# Recognizing a mixed aromatic and polar surface on 6-carboxy-5,6,7,8-tetrahydropterin synthase

A surface that mixes aromatic rings, aliphatic side chains, charges and exposed backbone sets a binder several tasks at once. Nonpolar groups have to be covered closely, while polar groups that lose their water need new partners. A site on 6-carboxy-5,6,7,8-tetrahydropterin synthase posed this problem for a minibinder of 74 residues.

The target sequence was: MEMITCTRRVQFCAGHRVLRHEGKCAHPHGHNYVALFTATTDALDDVGRVIDFSVLKDKLGGWIEKNWDHGFIYFDEDEDMRNIFTEGAIDRWKAFAMPSNPTAENMAHFLLHEVAPFVLAGSGVKVIEVRLWETENCYATARLESCGLIPVE

The binder began as: SKEEELIEQALKAFSAFADKGLIDPDIGSVEYDPDTDQVKIIDDDGKVLLKFALDDDIYWFFFFFDEDDDDFFR

Predicted starting complex, target first:
């Protein structure tokens, strides 16, 4: 069965800190990220689209703009970062606590499994792949392995 | 003033990161740009370590030093 997809690019920048082996802290740093969201649907709309690209921008881009863009992303079990951003002198700073170490792989996974289903709920459209570029040369990909089809509800 | 508040917050942020060993504690200067309302923390060699601004009561990161990539927020 042919699957038709479309992809929306969202650029943002964020700082992050990744905990290392043995719990030693890596220094905080940041990247200019590019996220590519690949979406599909069971049936194209009446003009032949998976979804309007502006809707993907508004929903996925809007979530990133609110939660990650120009912010700092940290693992919620990273006690030093949690203390800095929740109880320290810089508690009014844009920050996002992730449930996992904020590697490009885990960030792509989070966008695929947590963010996209939430912001696209009820649309009949499903994101099946997130590719997250951390630099011009490096990316991580999270992809649904078992299905290119979206259940119709 | 807004400038004094932003400079105070810059020094608090730098101190918090330095106390946790997350940033080298060497600091050369703090610069405020009134045209953009951005504050920069700059080391003795002139390298920008942190850049931020206040928007809608939240401080936003515009630059955060990366020893492997110093063009964050190009």
């Amino acid at each position: 069965m042919e699957m038709i997809t479309c992809t929306r690019r969202v650029q943002f920048c964020a700082g992050h800190r990744v905990l290392r082996h043995e719990g030693k802290c890596a220094h905080p740093h940041g990247h200019n990220y590019v996220a590519l969201f690949t979406a599909t649907t069971d049936a194209l709309d009446d003009v032949g689209r998976v979804i309007d690209f502006s809707v993907l921008k508004d929903k996925l881009g809007g979530w990133i703009e609110k939660n990650w863009d120009h912010g700092f992303i940290y693992f919620d079990e990273d006690e030093d970062m949690r203390n800095i951003f929740t109880e320290g002198a810089i508690d009014r700073w844009k920050a996002f606590a992730m449930p996992s170490n904020p590697t490009a792989e885990n960030m792509a996974h989070f966008l695929l499994h947590e963010v996209a289903p939430f912001v696209l709920a009820g649309s009949g459209v499903k994101v099946i792949e997130v590719r997250l570029w951390e630099t011009e040369n490096c990316y991580a990909t999270a992809r649904l392995e078992s299905c290119g089809l979206i259940p119709v509800e | 003033s807004k400038e004094e508040e932003l400079i105070e917050q810059a020094l608090k942020a730098f101190s918090a990161f330095a106390d946790k060993g997350l940033i080298d504690p060497d600091i050369g200067s703090v610069e405020y740009d009134p045209d953009t309302d951005q504050v920069k923390i700059i080391d003795d060699d002139g390298k920008v370590l942190l850049k931020f601004a206040l928007d809608d009561d939240i401080y936003w990161f515009f630059f955060f030093f990366d020893e492997d990539d110093d063009d964050f927020f190009r």

All structures and binding effects described here were predicted by a model, and none is an experimental finding.

In the starting model, the binder's first helix lay against target I84, A89, I90 and W93, and binder K20 formed a salt bridge with target D80. The binder's fourth strand, rich in aromatic residues, made backbone hydrogen bonds with target H70, R92 and K94. Its second helix reached a patch formed by target C13, A14, G30 and H31. Each step made one or two substitutions in the current lead, meaning the best binder so far, and was judged against it.

## The first helix and the aromatic strand

Step 1 changed K to W at position 12, and the predicted effect was negative. The lysine, in the first helix, had rested against target A89. With tryptophan there, the model could not place the binder reliably. A broad, rigid indole may have fitted less well than a flexible, charged chain, but no dependable contacts were available to confirm this.

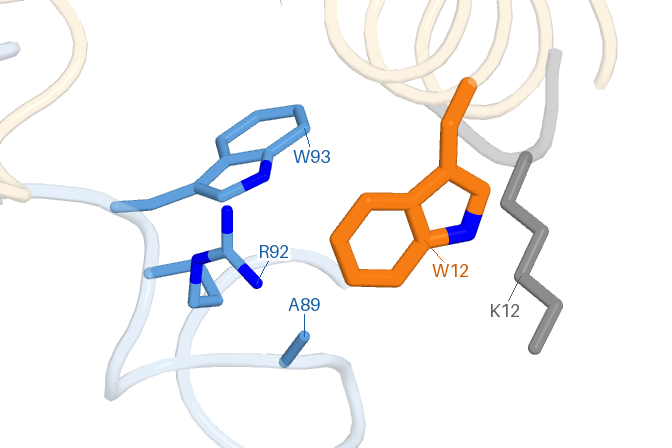
K to W at binder position 12, near target A89, R92 and W93, with the old side chain in gray, the new one in orange and target residues in blue. Throughout, dashed lines are the polar contacts of just the one model drawn; only those that persist from model to model count as bonds in the text.

Step 2 combined W to Y at position 60 with F to L at position 72, for a negative predicted effect. On the fourth strand, the tyrosine kept the tryptophan's contacts with target H70 and K94. In the second helix, the phenylalanine had covered target C13, A14, G30 and H31, whereas leucine only grazed target R20. The binder shifted, bringing its F63 and F65 against the target. Uncovering the patch was a plausible cost, although this step could not separate the two substitutions.

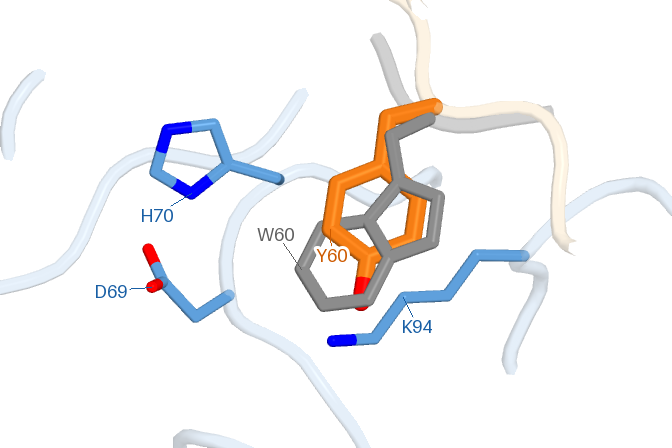
W to Y at binder position 60, with target D69, H70 and K94.

The predicted effect of step 3, F to Y at position 61, was also negative. This strand phenylalanine had sat among target G71, F72, F85 and W93 while its backbone hydrogen-bonded to that of target H70. Tyrosine retained only target F72 and W93, and in the shifted complex binder Y59 lost its backbone bond to target K94. A hydroxyl is costly to bury without a partner, and here it probably disturbed both the aromatic cluster and the neighboring backbone pairing.

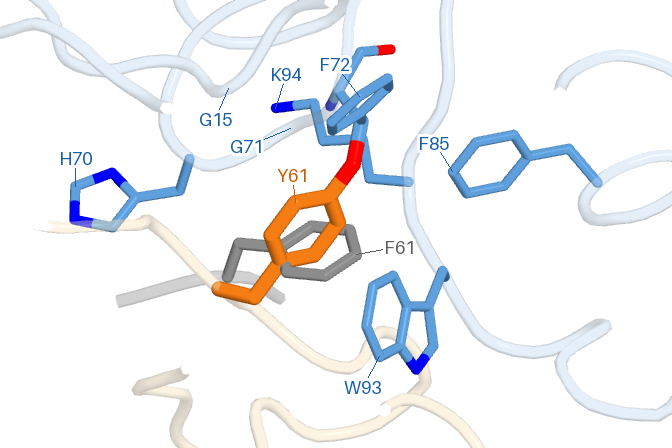
F to Y at binder position 61, among target H70, G71, F72, F85 and W93.

Step 4 paired F to L at position 17 with F to T at position 72, and its predicted effect was negative. Binder F17, on the first helix, had touched target P28, M81, I84 and I90, while binder F72 had covered the patch around target A14. No reliable bound arrangement emerged. Both substitutions removed a ring, so the loss of nonpolar surface at either place could have been responsible.

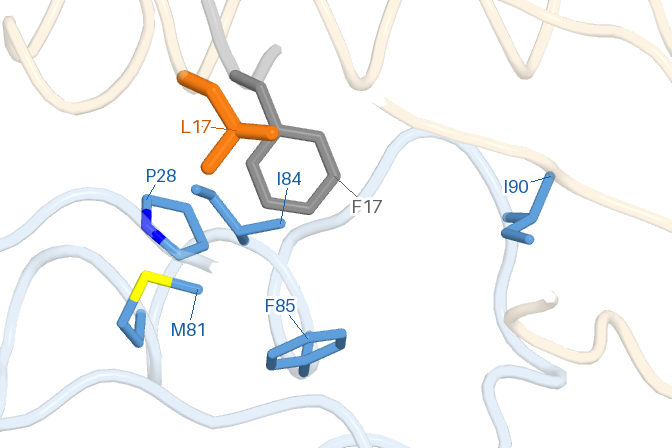
F to L at binder position 17, with target P28, M81, I84, F85 and I90.

In step 5, Y to H at position 59 and F to R at position 73 together had a negative predicted effect. Binder Y59 had lain against target R92 and W93 and paired with the backbone of target R92 and K94. Binder F73, in the second helix, had merely brushed target C13, N32 and H70. The variant's placement was uncertain. Histidine can make the same backbone bonds, but its smaller ring may have supported them less well, and the arginine may also have contributed.

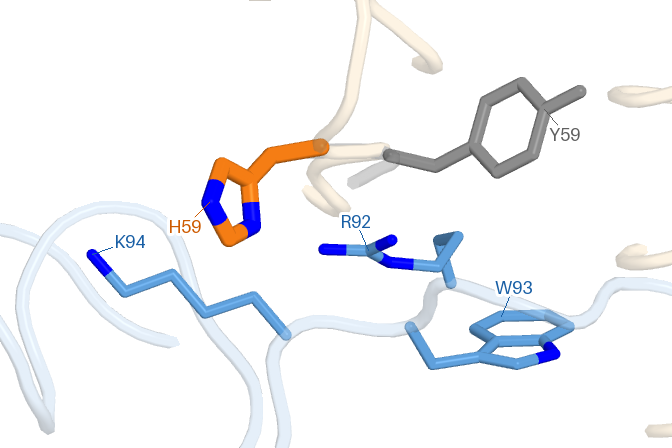
Y to H at binder position 59, beside target R92, W93 and K94.

## The second helix and the margins of the interface

Step 6 changed F to Y at position 72 alone, with a negative predicted effect. The phenylalanine's packing against target C13, A14, G30 and H31 gave way to a complex that could not be modelled with confidence. Together with the leucine and threonine variants, this suggested that the starting arrangement preferred a plain aromatic ring here.

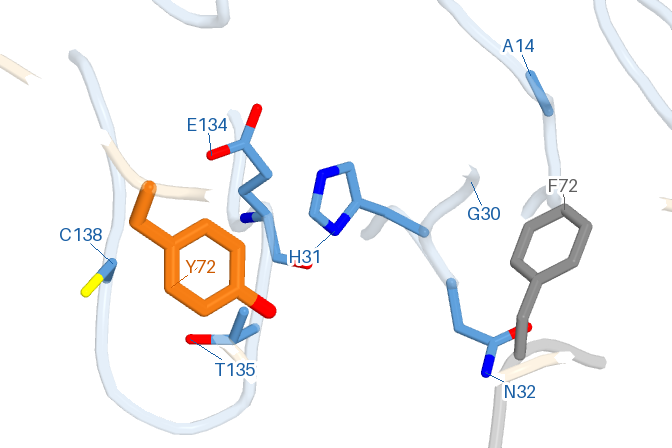
F to Y at binder position 72, overlaid on the earlier design's pose, with target residues including A14, G30, H31 and N32.

For step 7, I to N at position 23, the predicted effect was strongly negative. This loop isoleucine had made no lasting contact with the target, yet the asparagine variant had no dependable docking position. Interface contacts did not explain the result. The isoleucine may have supported the binder's own fold near its L22, which did touch the target.

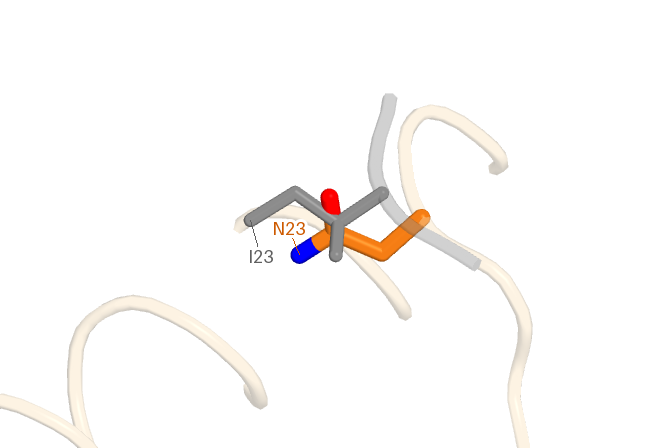
I to N at binder position 23, with no target residue close enough to be drawn.

Step 8 changed D to R at position 55, in the third strand, and the predicted effect was positive. Neither residue contacted the target steadily in this comparison, and binder I58 lost its packing against target W93, so the contacts did not account for the gain. Reversing a charge on a very acidic binder may have eased repulsion, either internally or with acidic target residues. This variant replaced the starting design as the current lead.

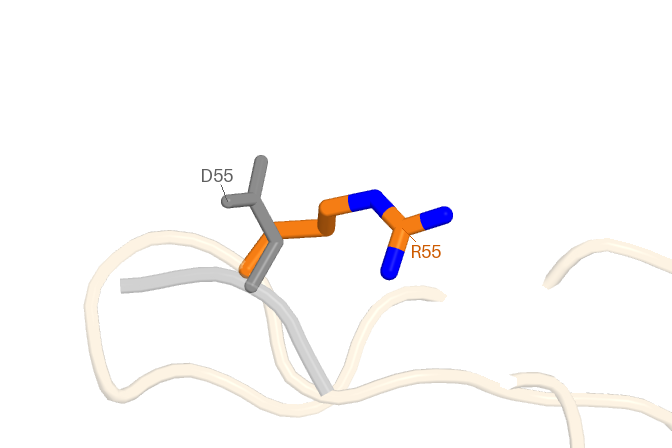
D to R at binder position 55, with no target residue within drawing range.

## The helix face and the loops flanking the strand

Step 9 brought together K to H at position 12 and D to E at position 71, with a strongly negative predicted effect. In the current lead, binder K12 touched target A89 and I90. Histidine touched target I90 and W93 instead, and binder F17 gained a contact with target F72. Position 71, in the second helix, had no stable target contact before or after. These changes offered no clear explanation, though losing the lysine's charge was one possibility.

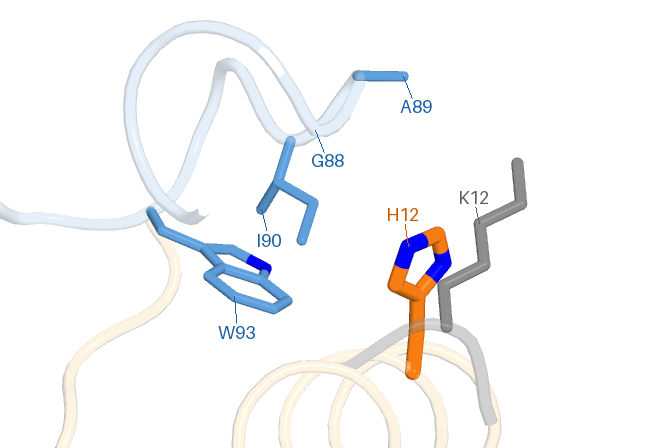
K to H at binder position 12, with target G88, A89, I90 and W93.

Step 10 changed D to Q at position 57 and F to T at position 64, and again the predicted effect was strongly negative. These loop residues flanked the fourth strand. Binder D57 had formed a salt bridge with target R92, and binder F64 had leaned on target P28 and F72. The model found no convincing placement for the variant. Glutamine lacks the charge and threonine lacks the ring, and either loss could have mattered.

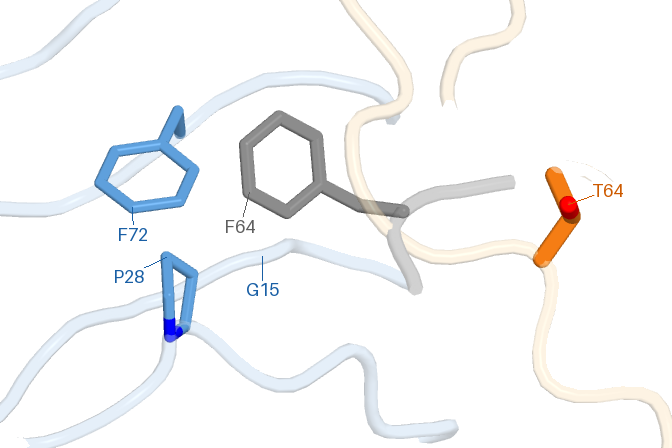
F to T at binder position 64, overlaid on the earlier design's pose, with target G15, P28 and F72.

A single substitution, K to E at position 12, gave step 11 a strongly negative predicted effect. Glutamate scarcely reached target A89 and I90, against which the lysine had packed. The binder moved, gaining contacts through its I23 and F63 and losing others through its F64 and F65. Tryptophan, histidine and glutamate all lack lysine's long, flexible, positively charged chain, which suggested that this combination suited the position.

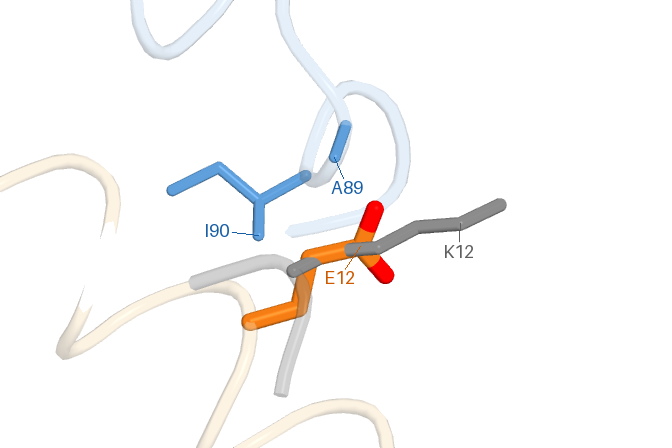
K to E at binder position 12, beside target A89 and I90.

Step 12 joined F to M at position 17 with D to Y at position 57. The predicted effect was strongly negative. Binder F17 had contacted target I84 and binder D57 had paired with target R92, but the variant could not be positioned with any certainty. Both positions had now been changed in two unfavorable pairs, which hinted at the value of the ring and the carboxylate without isolating either.

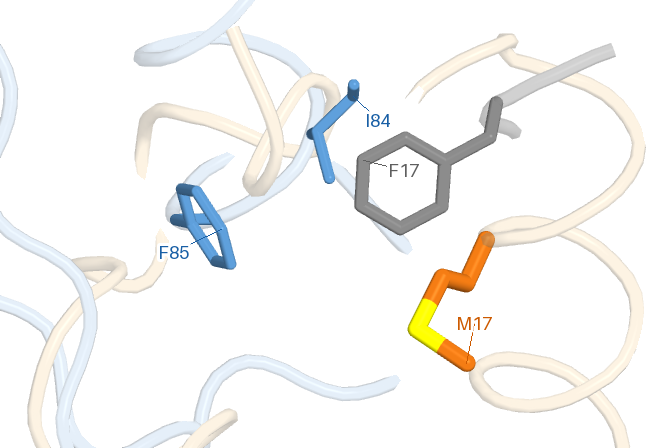
F to M at binder position 17, overlaid on the earlier design's pose, with target I84 and F85.

Step 13 joined A to I at position 13 with A to L at position 16, and the predicted effect was positive. On the first helix, isoleucine kept the contact that binder A13 had made with target W93, while position 16 moved from target I84 to the same tryptophan. As the binder shifted, its K12 also reached target W93, its F17 met target F72, and its W60 met target E65. Binder F62 left target H70, and binder F64 left target F72. The larger aliphatic side chains probably enclosed the target's indole more fully, though neither could be credited alone. Both were carried forward with binder R55 in the current lead.

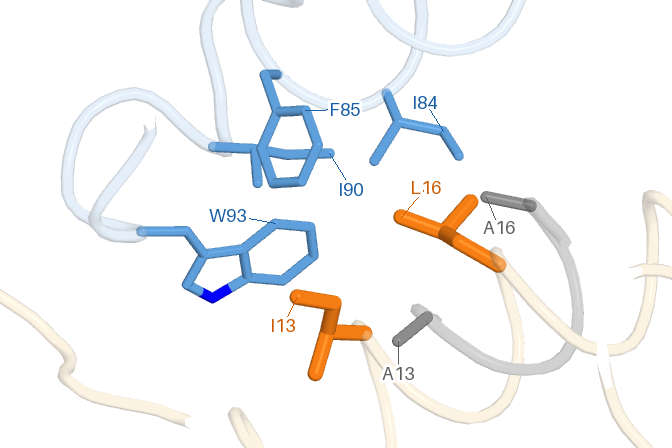
A to I at binder position 13 and A to L at position 16, with target I84, F85, I90 and W93.

## The loop after the first helix and the strand's rings

The predicted effect of step 14, L to I at position 22, was strongly negative. The loop leucine had rested on target P28. Isoleucine kept that contact, added target M81 and made a backbone hydrogen bond to target H27, while binder F65 exchanged target F72 for target G30. The local gains did not explain the outcome. Branching next to the backbone may have strained the loop, or the lost aromatic contact may have outweighed them.

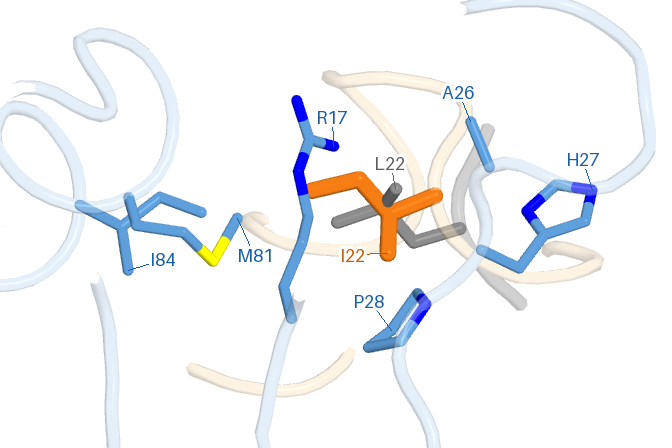
L to I at binder position 22, with target R17, H27, P28 and M81.

Step 15 changed W to Y at position 60, this time alone, and had a negative predicted effect. The tryptophan had spanned target E65, D69, H70 and K94, of which tyrosine reached only the last two. In the shifted complex, binder K12 and L16 lost target W93, although binder F62 regained target H70. The broader indole seemed to cover this polar surface better and may have helped to hold the helix in place.

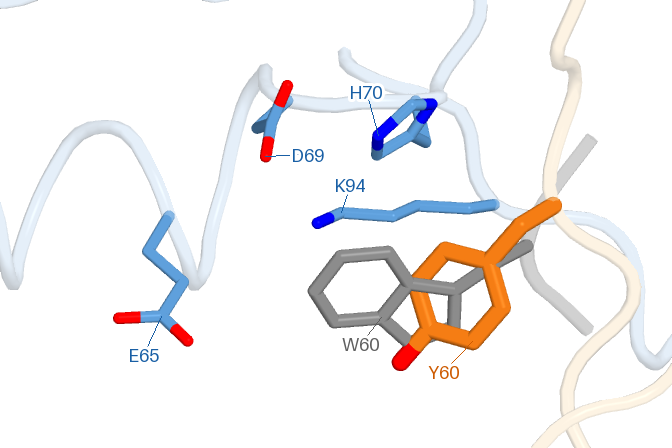
W to Y at binder position 60, with target E65, D69, H70 and K94.

In step 16, F to V at position 62 produced a strongly negative predicted effect. In the current lead, this strand phenylalanine covered target C13, A14, G30 and H31, the patch originally occupied by binder F72. Valine only skimmed target C13 and H70. The binder moved, and new contacts, including a salt bridge from its E5 to target R92, came with the loss of target W93 from its K12 and L16. A short, branched side chain apparently could not replace a flat ring on this patch.

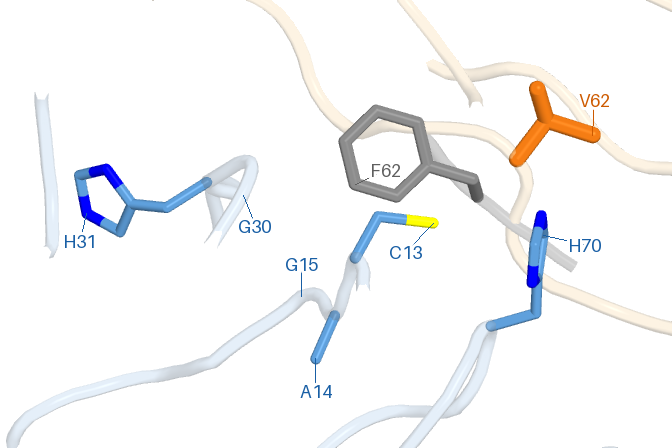
F to V at binder position 62, with target C13, A14, G15, G30, H31 and H70.

## The interface as a whole

The best design overall came from step 13 and carried A to I at position 13, A to L at position 16 and D to R at position 55. Relative to the start, their combined predicted effect was strongly positive, and the interface was modelled with confidence. In this complex binder R55 formed a salt bridge with target E65, a contact not seen when the arginine was introduced.

Its sequence was: SKEEELIEQALKIFSLFADKGLIDPDIGSVEYDPDTDQVKIIDDDGKVLLKFALRDDIYWFFFFFDEDDDDFFR

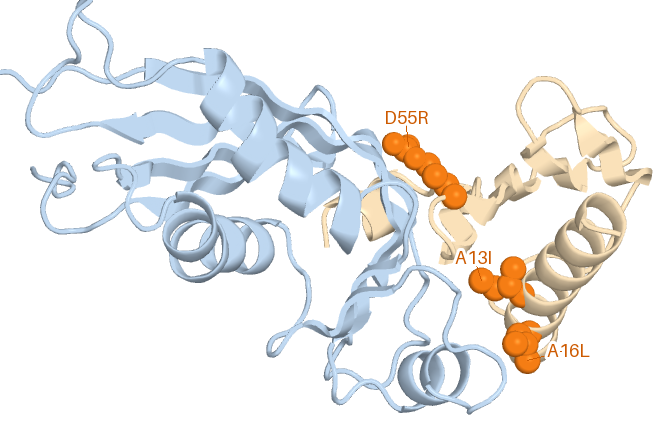
The whole final complex, with the target in pale blue, the binder in pale orange and the side chains that differ from the start as orange spheres.

The predictions favored a binder that surrounded target W93 and paired a strand with the target's backbone. On the binder's helix, this meant lysine at 12 and larger aliphatic residues at 13 and 16, accompanied by F17 against target F72, I84 and F85. On its strand, Y59 and F61 supplied the backbone hydrogen bonds. Single substitutions there supported a broad indole at 60, a ring without a hydroxyl at 61, and phenylalanine at 62 for the patch around target A14. Salt bridges from binder K20, R55 and D57 to target D80, E65 and R92, respectively, completed the modelled interface, although their separate contributions were not established.

The predictions disfavored shrinking the contacting rings, adding hydroxyls to the packed phenylalanines that were tested, and placing tryptophan or glutamate at binder position 12. They also favored keeping binder L22 and I23, where even a change of isomer, or a polar replacement away from the target, carried a large predicted cost.